The target is the sensor protein DcuS from Enterobacteriaceae.

Target sequence: GHMGLEPYEISTLFEQRQAMLQSIKEGVVAVDDRGEVTLINDAAQELLNYRKSQDDEKLSTLSHSWSQVVDVSEVLRDGTPRRDEEITIKDRLLLINTVPVRSNGVIIGAISTFRDKT

Starting minibinder: SDDDVQEAIEELFSILFVLGRLEDLGPDEAIEELEDAARELAKRVRKAAARGDDRLARRLQRIADIMEELLALARAIRRRRRRRRRRRRR

Co-folded model of the target and the binder:
């Protein structure tokens, strides 16, 4: 009930976690087993020159744009990691690795990590 | 060395992905995976420091610190769930 838990304690722990994850300078994008983006860190947003869109667009958002940058479908399908892919976005050359995420032997998603090679 | 950092990040976020599903998975498995990953990363930090690669050691240590904080959170969640189960079974 209201007497048992303090919302500030939960919120503070979550904020400390987020601050530490945002300190990672490499870009990180995670997708689920359908290819839908579930996580993008601040570094990735800067490197991709991506601005968070509001929910005013009904069309594909980040997930569609990401599928055109990195072909995650092969990794999700058979689990073969893709390493050292070079992709040019705007004025940056990025070096990207994409690896599957497994739980109990089943592929449940994929993680792409990347840095500016320029 | 940049490959080492990317691999550590891959492992960290893979574990985070699994931890996000704690409702469907017991936290003991996620905690065990995180403990194993943290132990292995600590070895890589020590190895980098021993050969004088202080930049790599610092970058890996930053990720290791994040793993330890996530481990503490996962353990706290497990402790809360165990307390809630005991109260409900009374």
């Amino acid at each position: 009930g209201h007497m048992g838990l303090e919302p500030y304690e939960i919120s503070t722990l979550f904020e400390q976690r987020q601050a530490m994850l945002q300190s990672i300078k490499e870009g990180v994008v995670a997708v689920d087993d359908r290819g839908e983006v579930t996580l993008i860190n601040d570094a990735a947003q800067e490197l991709l020159n991506y601005r968070k869109s509001q929910d005013d667009e009904k069309l594909s958002t980040l997930s569609h744009s990401w599928s055109q940058v990195v072909d995650v479908s092969e990794v999700l399908r058979d689990g073969t990691p893709r390493r050292d892919e070079e992709i040019t976005i705007k004025d940056r050359l990025l070096l990207i690795n994409t690896v599957p995420v497994r739980s109990n032997g089943v592929i449940i998603g994929a993680i792409s990590t990347f840095r500016d090679k320029t | 060395s940049d490959d080492d950092v990317q691999e550590a990040i891959e492992e960290l976020f893979s574990i985070l992905f699994v931890l996000g599903r704690l409702e469907d998975l017991g936290p003991d498995e996620a905690i065990e995976e995180l403990e194993d990953a943290a132990r292995e990363l600590a070895k890589r930090v020590r190895k980098a420091a021993a050969r004088g690669d202080d930049r790599l050691a610092r970058r890996l240590q930053r990720i290791a610190d994040i793993m330890e904080e996530l481990l503490a959170l996962a353990r706290a969640i497990r402790r809360r769930r165990r307390r809630r189960r005991r109260r409900r079974r009374r």

All structures and binding effects described here are predicted by computer, and none has been measured in a laboratory.

What does L12I do to the starting design? Binder L12, in helix 1, only grazes target L21 and I24. Computed binding goes down, so the starting design remains the template, the best design so far on which each variant is built. The variant cannot be placed reliably on the target, which leaves no contacts to explain the drop.

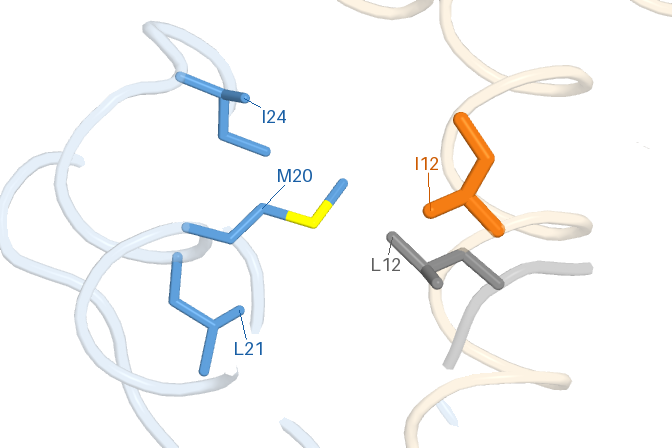
L12I is shown with target M20, L21 and I24, with the old side chain gray, the new one orange and target residues blue. The close-ups each come from a single predicted structure, whose polar contacts are dashed; the discussion ignores those that don't recur across predictions.

How does L73T fare? Binder L73, in helix 3, rests against target R17. Computed binding goes up, and this variant becomes the template. T73 hydrogen-bonds to target R17 and leans on target L13. Threonine probably suits this mixed surface because it offers a hydroxyl to the arginine and a methyl group to the leucine.

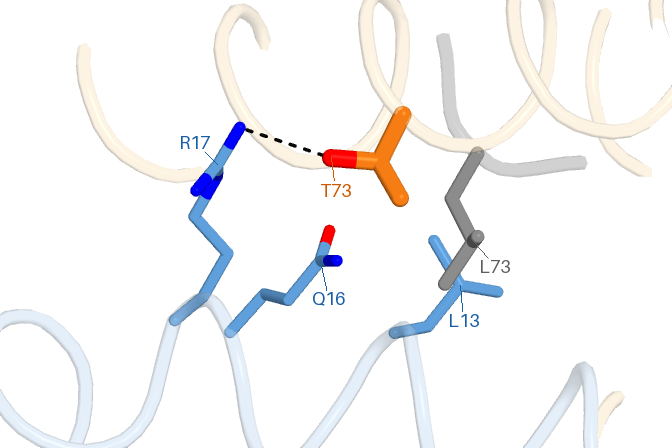
L73T is shown with target L13, Q16 and R17.

What happens with L22G? Binder L22 lies in the loop after helix 1 and makes faint contact with target S103. The mutation sends computed binding up and joins L73T in the template. G22 lightly brushes target G4, L5 and I10. Glycine allows backbone shapes that leucine disfavors, which may help the loop settle against the target's N-terminal stretch.

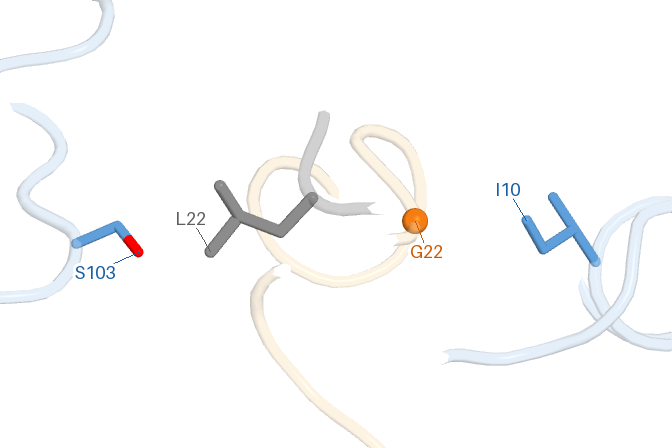
L22G appears beside target I10 and S103.

And E23T, one step along the loop? Binder E23 has no lasting contact with the target. Computed binding stays about level, and the template keeps E23. T23 just reaches target G4, while binder R21 gains a hydrogen bond to the backbone of target I108. Neither addition seems to count for much.

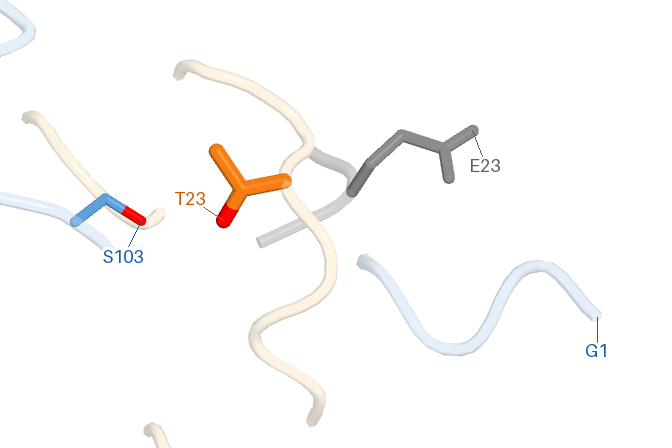
E23T is drawn with target G1 and S103.

What is the effect of L19I? Binder L19, in helix 1, sits against target L13. There is little change in computed binding, and the mutation is not kept. I19 meets the same target leucine, suggesting that either of these similarly sized hydrophobic side chains can supply the contact.

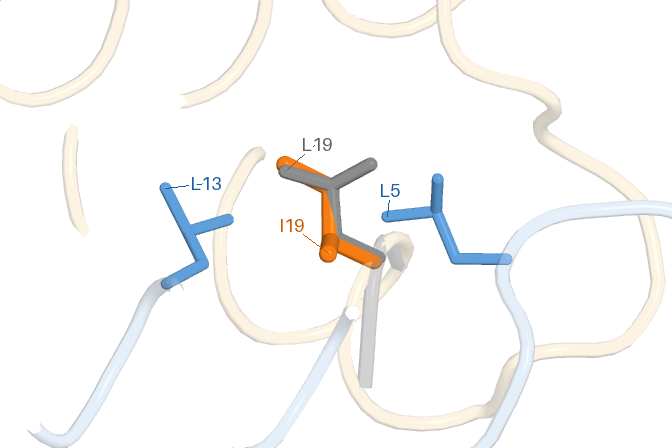
L19I is shown near target L5 and L13.

What comes of R21L? Binder R21, at the end of helix 1, lies against target I108. With leucine there, computed binding goes down, so R21 stays. L21 finds no stable partner on the target, and binder I9 loses its contact with target T113. Arginine's long hydrocarbon stem may reach a hydrophobic neighbor that the shorter leucine cannot.

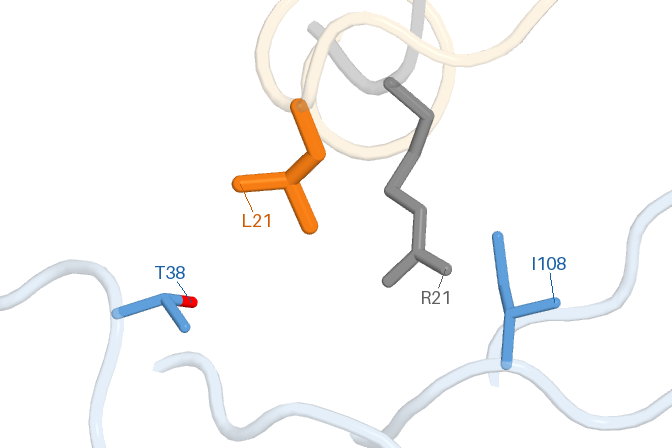
R21L appears with target T38 and I108.

How does D2S compare with the template? Binder D2, at the start of helix 1, presses against target R115 and forms a salt bridge with it. Computed binding holds roughly steady, and D2 is retained. S2 still touches target R115 without the charge pairing, and binder Q6 now touches it too. The salt bridge may be worth little, or the added contact may offset its loss.

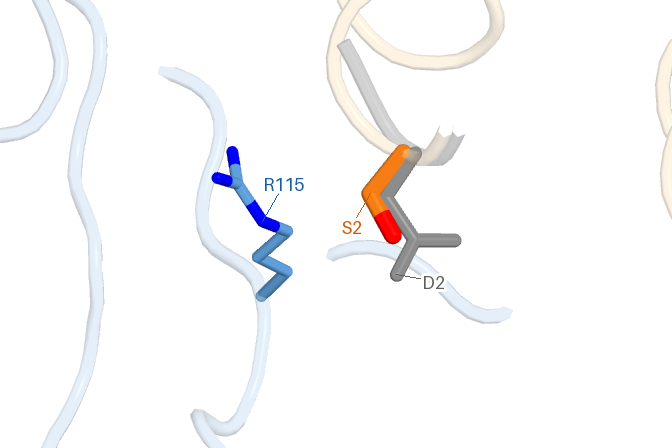
D2S is shown beside target R115.

What does L16K do? In the template, binder L16 of helix 1 skims target F14. Computed binding falls, and the variant is set aside. K16 hydrogen-bonds to target N104, and the binder shifts position. Binder V5, Q6 and I9 gain contacts with target E26, T113 and V28, respectively, but binder E10 loses its hydrogen bond to target N97, and binder F13 leaves target I24 and L39. Accommodating the charged lysine probably costs more in hydrophobic packing than the new contacts return.

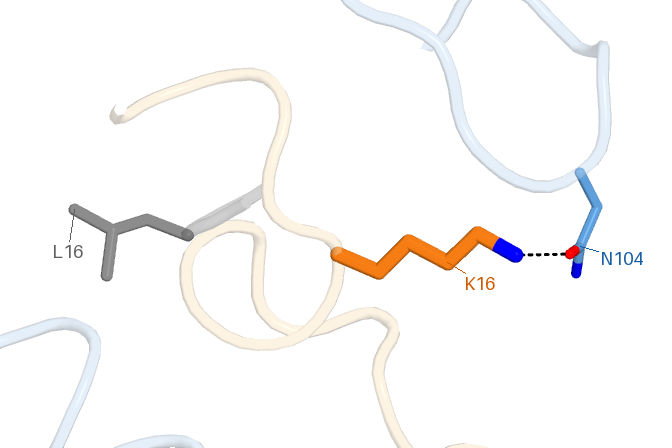
L16K is shown with target N104, with the old binder overlaid on the new pose.

What about V5Q? Binder V5, early in helix 1, has only marginal contact with target E26. Computed binding goes down sharply, and the template keeps valine. Q5 is just as marginal against target E26, and binder L70 gains contact with target M20. However, binder I9 leaves target T113, binder E10 loses its hydrogen bond to target N97, and binder R59 loses its salt bridge to target E26. The longer, polar glutamine may unsettle these surrounding interactions, since its own contact does not explain the drop.

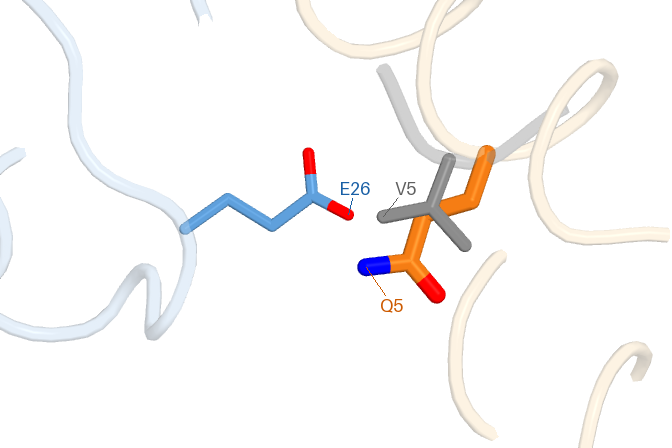
V5Q is drawn next to target E26.

How does the design respond to P27K? Binder P27, in helix 2, nestles against target L5. The mutation brings computed binding down and is dropped. K27 makes no sustained target contact. Binder S14 picks up target V101, but binder L70 parts from target L13 and R17, and binder R81 loses its hydrogen bond to the backbone of target G4. The compact, nonpolar proline likely holds the target's N-terminal stretch in a way that a flexible lysine does not.

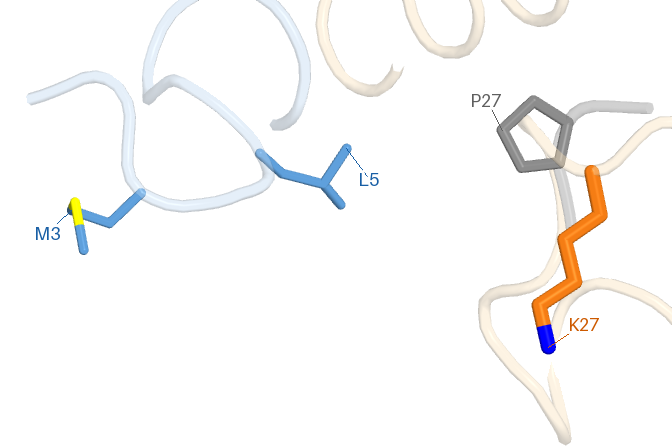
P27K appears with target M3 and L5.

What follows from D24E? Binder D24, in the loop, hydrogen-bonds to target S103. Computed binding is essentially unchanged, so D24 remains. E24 makes the same bond, and binder R81 gains one to the backbone of target M3. The target serine appears to accept a carboxylate on either length of side chain.

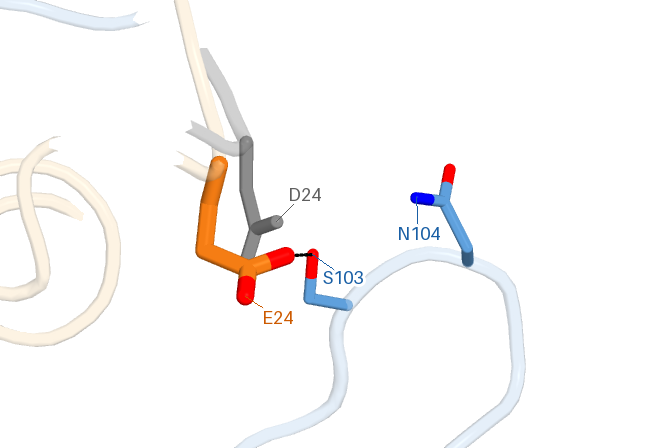
D24E is shown with target S103 and N104.

Where does Q6H lead? Binder Q6, in helix 1, hydrogen-bonds to both the backbone and the side chain of target T113. Computed binding hardly moves, and the template stays as it is. H6 keeps a hydrogen bond to target T113 and lays its ring against target T113 and F114. That packing may make up for the missing backbone bond.

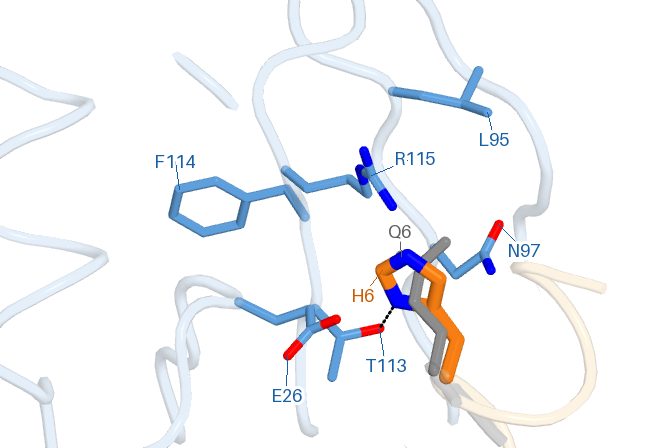
Q6H is drawn among target residues including N97, T113 and F114.

What does the pair Q6T/E69S do? Binder Q6 has its hydrogen bonds to target T113, while binder E69, in helix 3, rests on target M20. Together the mutations push computed binding up, and both enter the template. T6 sits against target N97, which loses its hydrogen bond with binder E10. S69 lies close to target R17 and hydrogen-bonds to it through both backbone and side chain. A small polar residue may fit that arginine well, but neither mutation is tested alone, so the gain belongs to the pair.

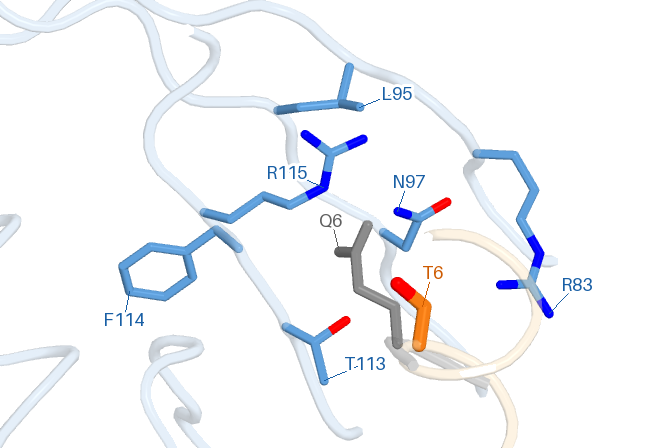
Q6T is shown among target residues including R83, N97 and T113.

How does R21I turn out? Binder R21 still lies along target I108 in the updated template. Computed binding goes down, and arginine is kept. I21 makes only glancing contact with target I108. As with leucine, the likely problem is reach, although the loss of the positive charge could also matter.

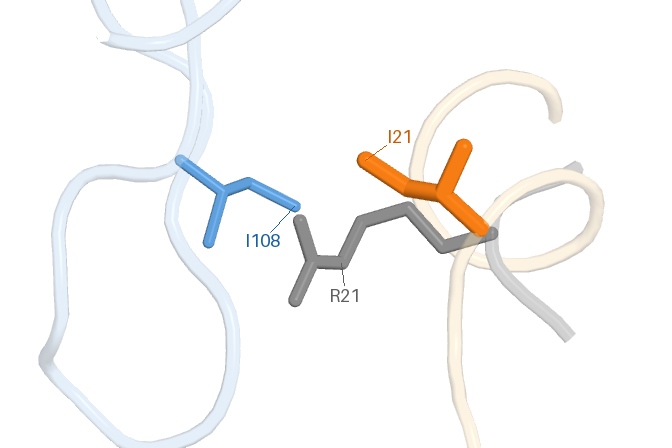
R21I appears beside target I108.

What does the charge reversal R84E bring? Binder R84, late in helix 3, hydrogen-bonds to target Y8. The variant leaves computed binding about where it was and is not carried forward. E84 has no persistent target contact, which suggests that the bond to the tyrosine contributes little.

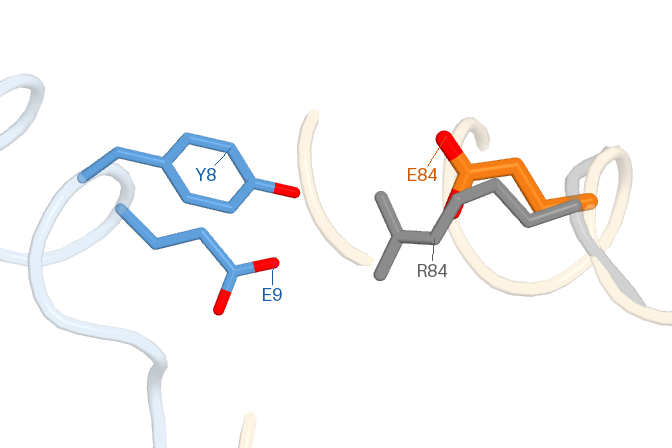
R84E is shown with target Y8 and E9.

What does L12I do in the current template? Binder L12 still only brushes target L21 and I24. Computed binding drops steeply, and leucine stays. I12 presses on target M20. Binder L16 trades target F14 and L21 for target R17, binder L19 loses target L5, and binder S69 gains a hydrogen bond to target Q16. Binder R55 also comes near the like-charged target K25. Isoleucine branches next to the backbone and may disturb how helix 1 sits, which would fit the result in the starting design too.

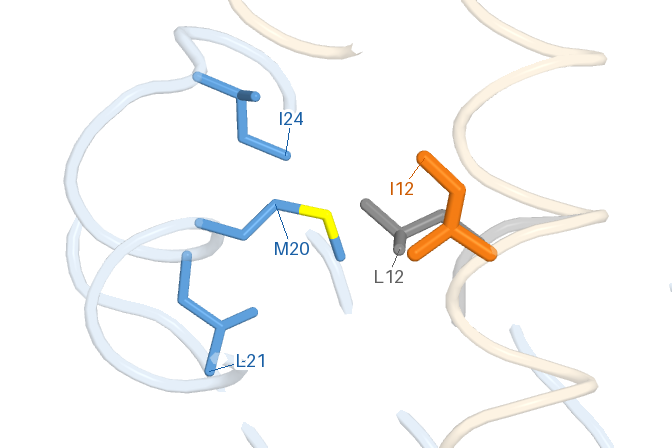
L12I is drawn with target M20, L21 and I24.

What is the result of V18Y? Binder V18, in helix 1, lightly contacts target V101, R102, S103 and I108. Computed binding goes down by a wide margin, and the mutation is discarded. Y18 leans on target S103, while binder L19 loses target L5 and binder I66 loses target L21. The ring is probably too bulky for this space and pries other contacts apart.

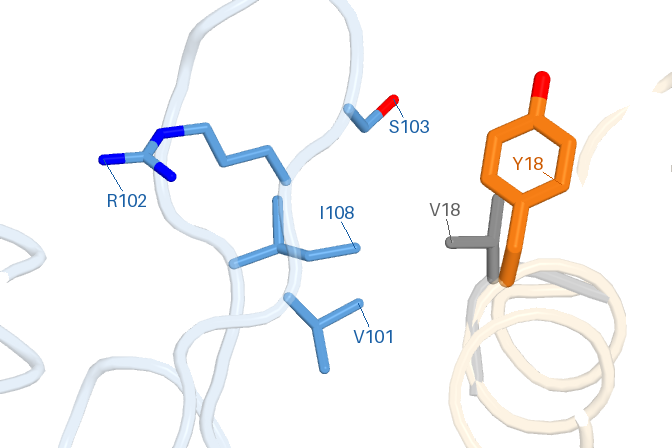
V18Y is shown with target V101, R102, S103 and I108.

Which design comes out best overall? It is L22G/L73T with the pair Q6T/E69S. Its computed binding is far above that of the starting design, and its interface is predicted with confidence.

Final sequence: SDDDVTEAIEELFSILFVLGRGEDLGPDEAIEELEDAARELAKRVRKAAARGDDRLARRLQRIADIMESLLATARAIRRRRRRRRRRRRR

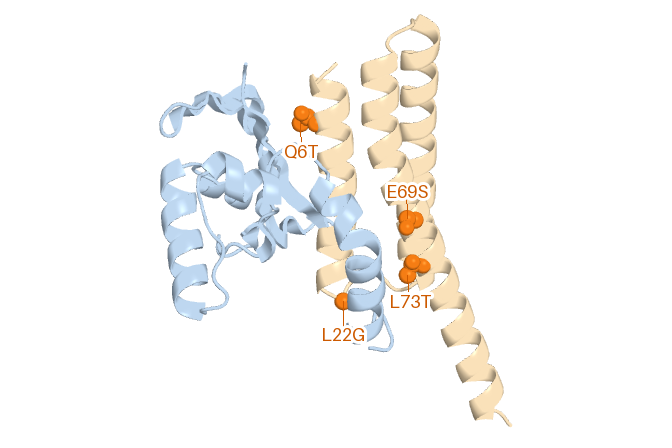
The whole final complex is shown with the target pale blue, the binder pale orange and the side chains that differ from the start as orange spheres.

So what does this target want from a binder? The predictions favor a hydrophobic face on helix 1. Binder F13 covers target L21, I24, V28, L39 and I111, and binder F17 covers target A30, V31, V101, I108 and G109, with binder I9 and L16 alongside. Salt bridges join binder E10 to target R83 and binder R59 to target E26. Of these binder positions only 16 is mutated, so the case for the rest comes from the modeled contacts.

In the loop, the predictions favor glycine at position 22. In the final model, binder G22 and L25 form backbone-to-backbone hydrogen bonds with target L5, while the nonpolar binder L19 and P27 rest against it. On helix 3, they favor small hydroxyl side chains facing target R17: threonine at 73 and, when paired with binder T6, serine at 69. Binder positions 2, 6, 19, 23, 24 and 84 tolerate the single mutations tried.

The predictions also favor keeping binder V5, L12, L16, V18, R21 and P27, even though several touch the target only lightly. The changes to avoid are glutamine at 5, isoleucine at 12, lysine at 16 or 27, a bulky ring at 18, and shorter hydrophobic side chains in place of the long arginine at 21.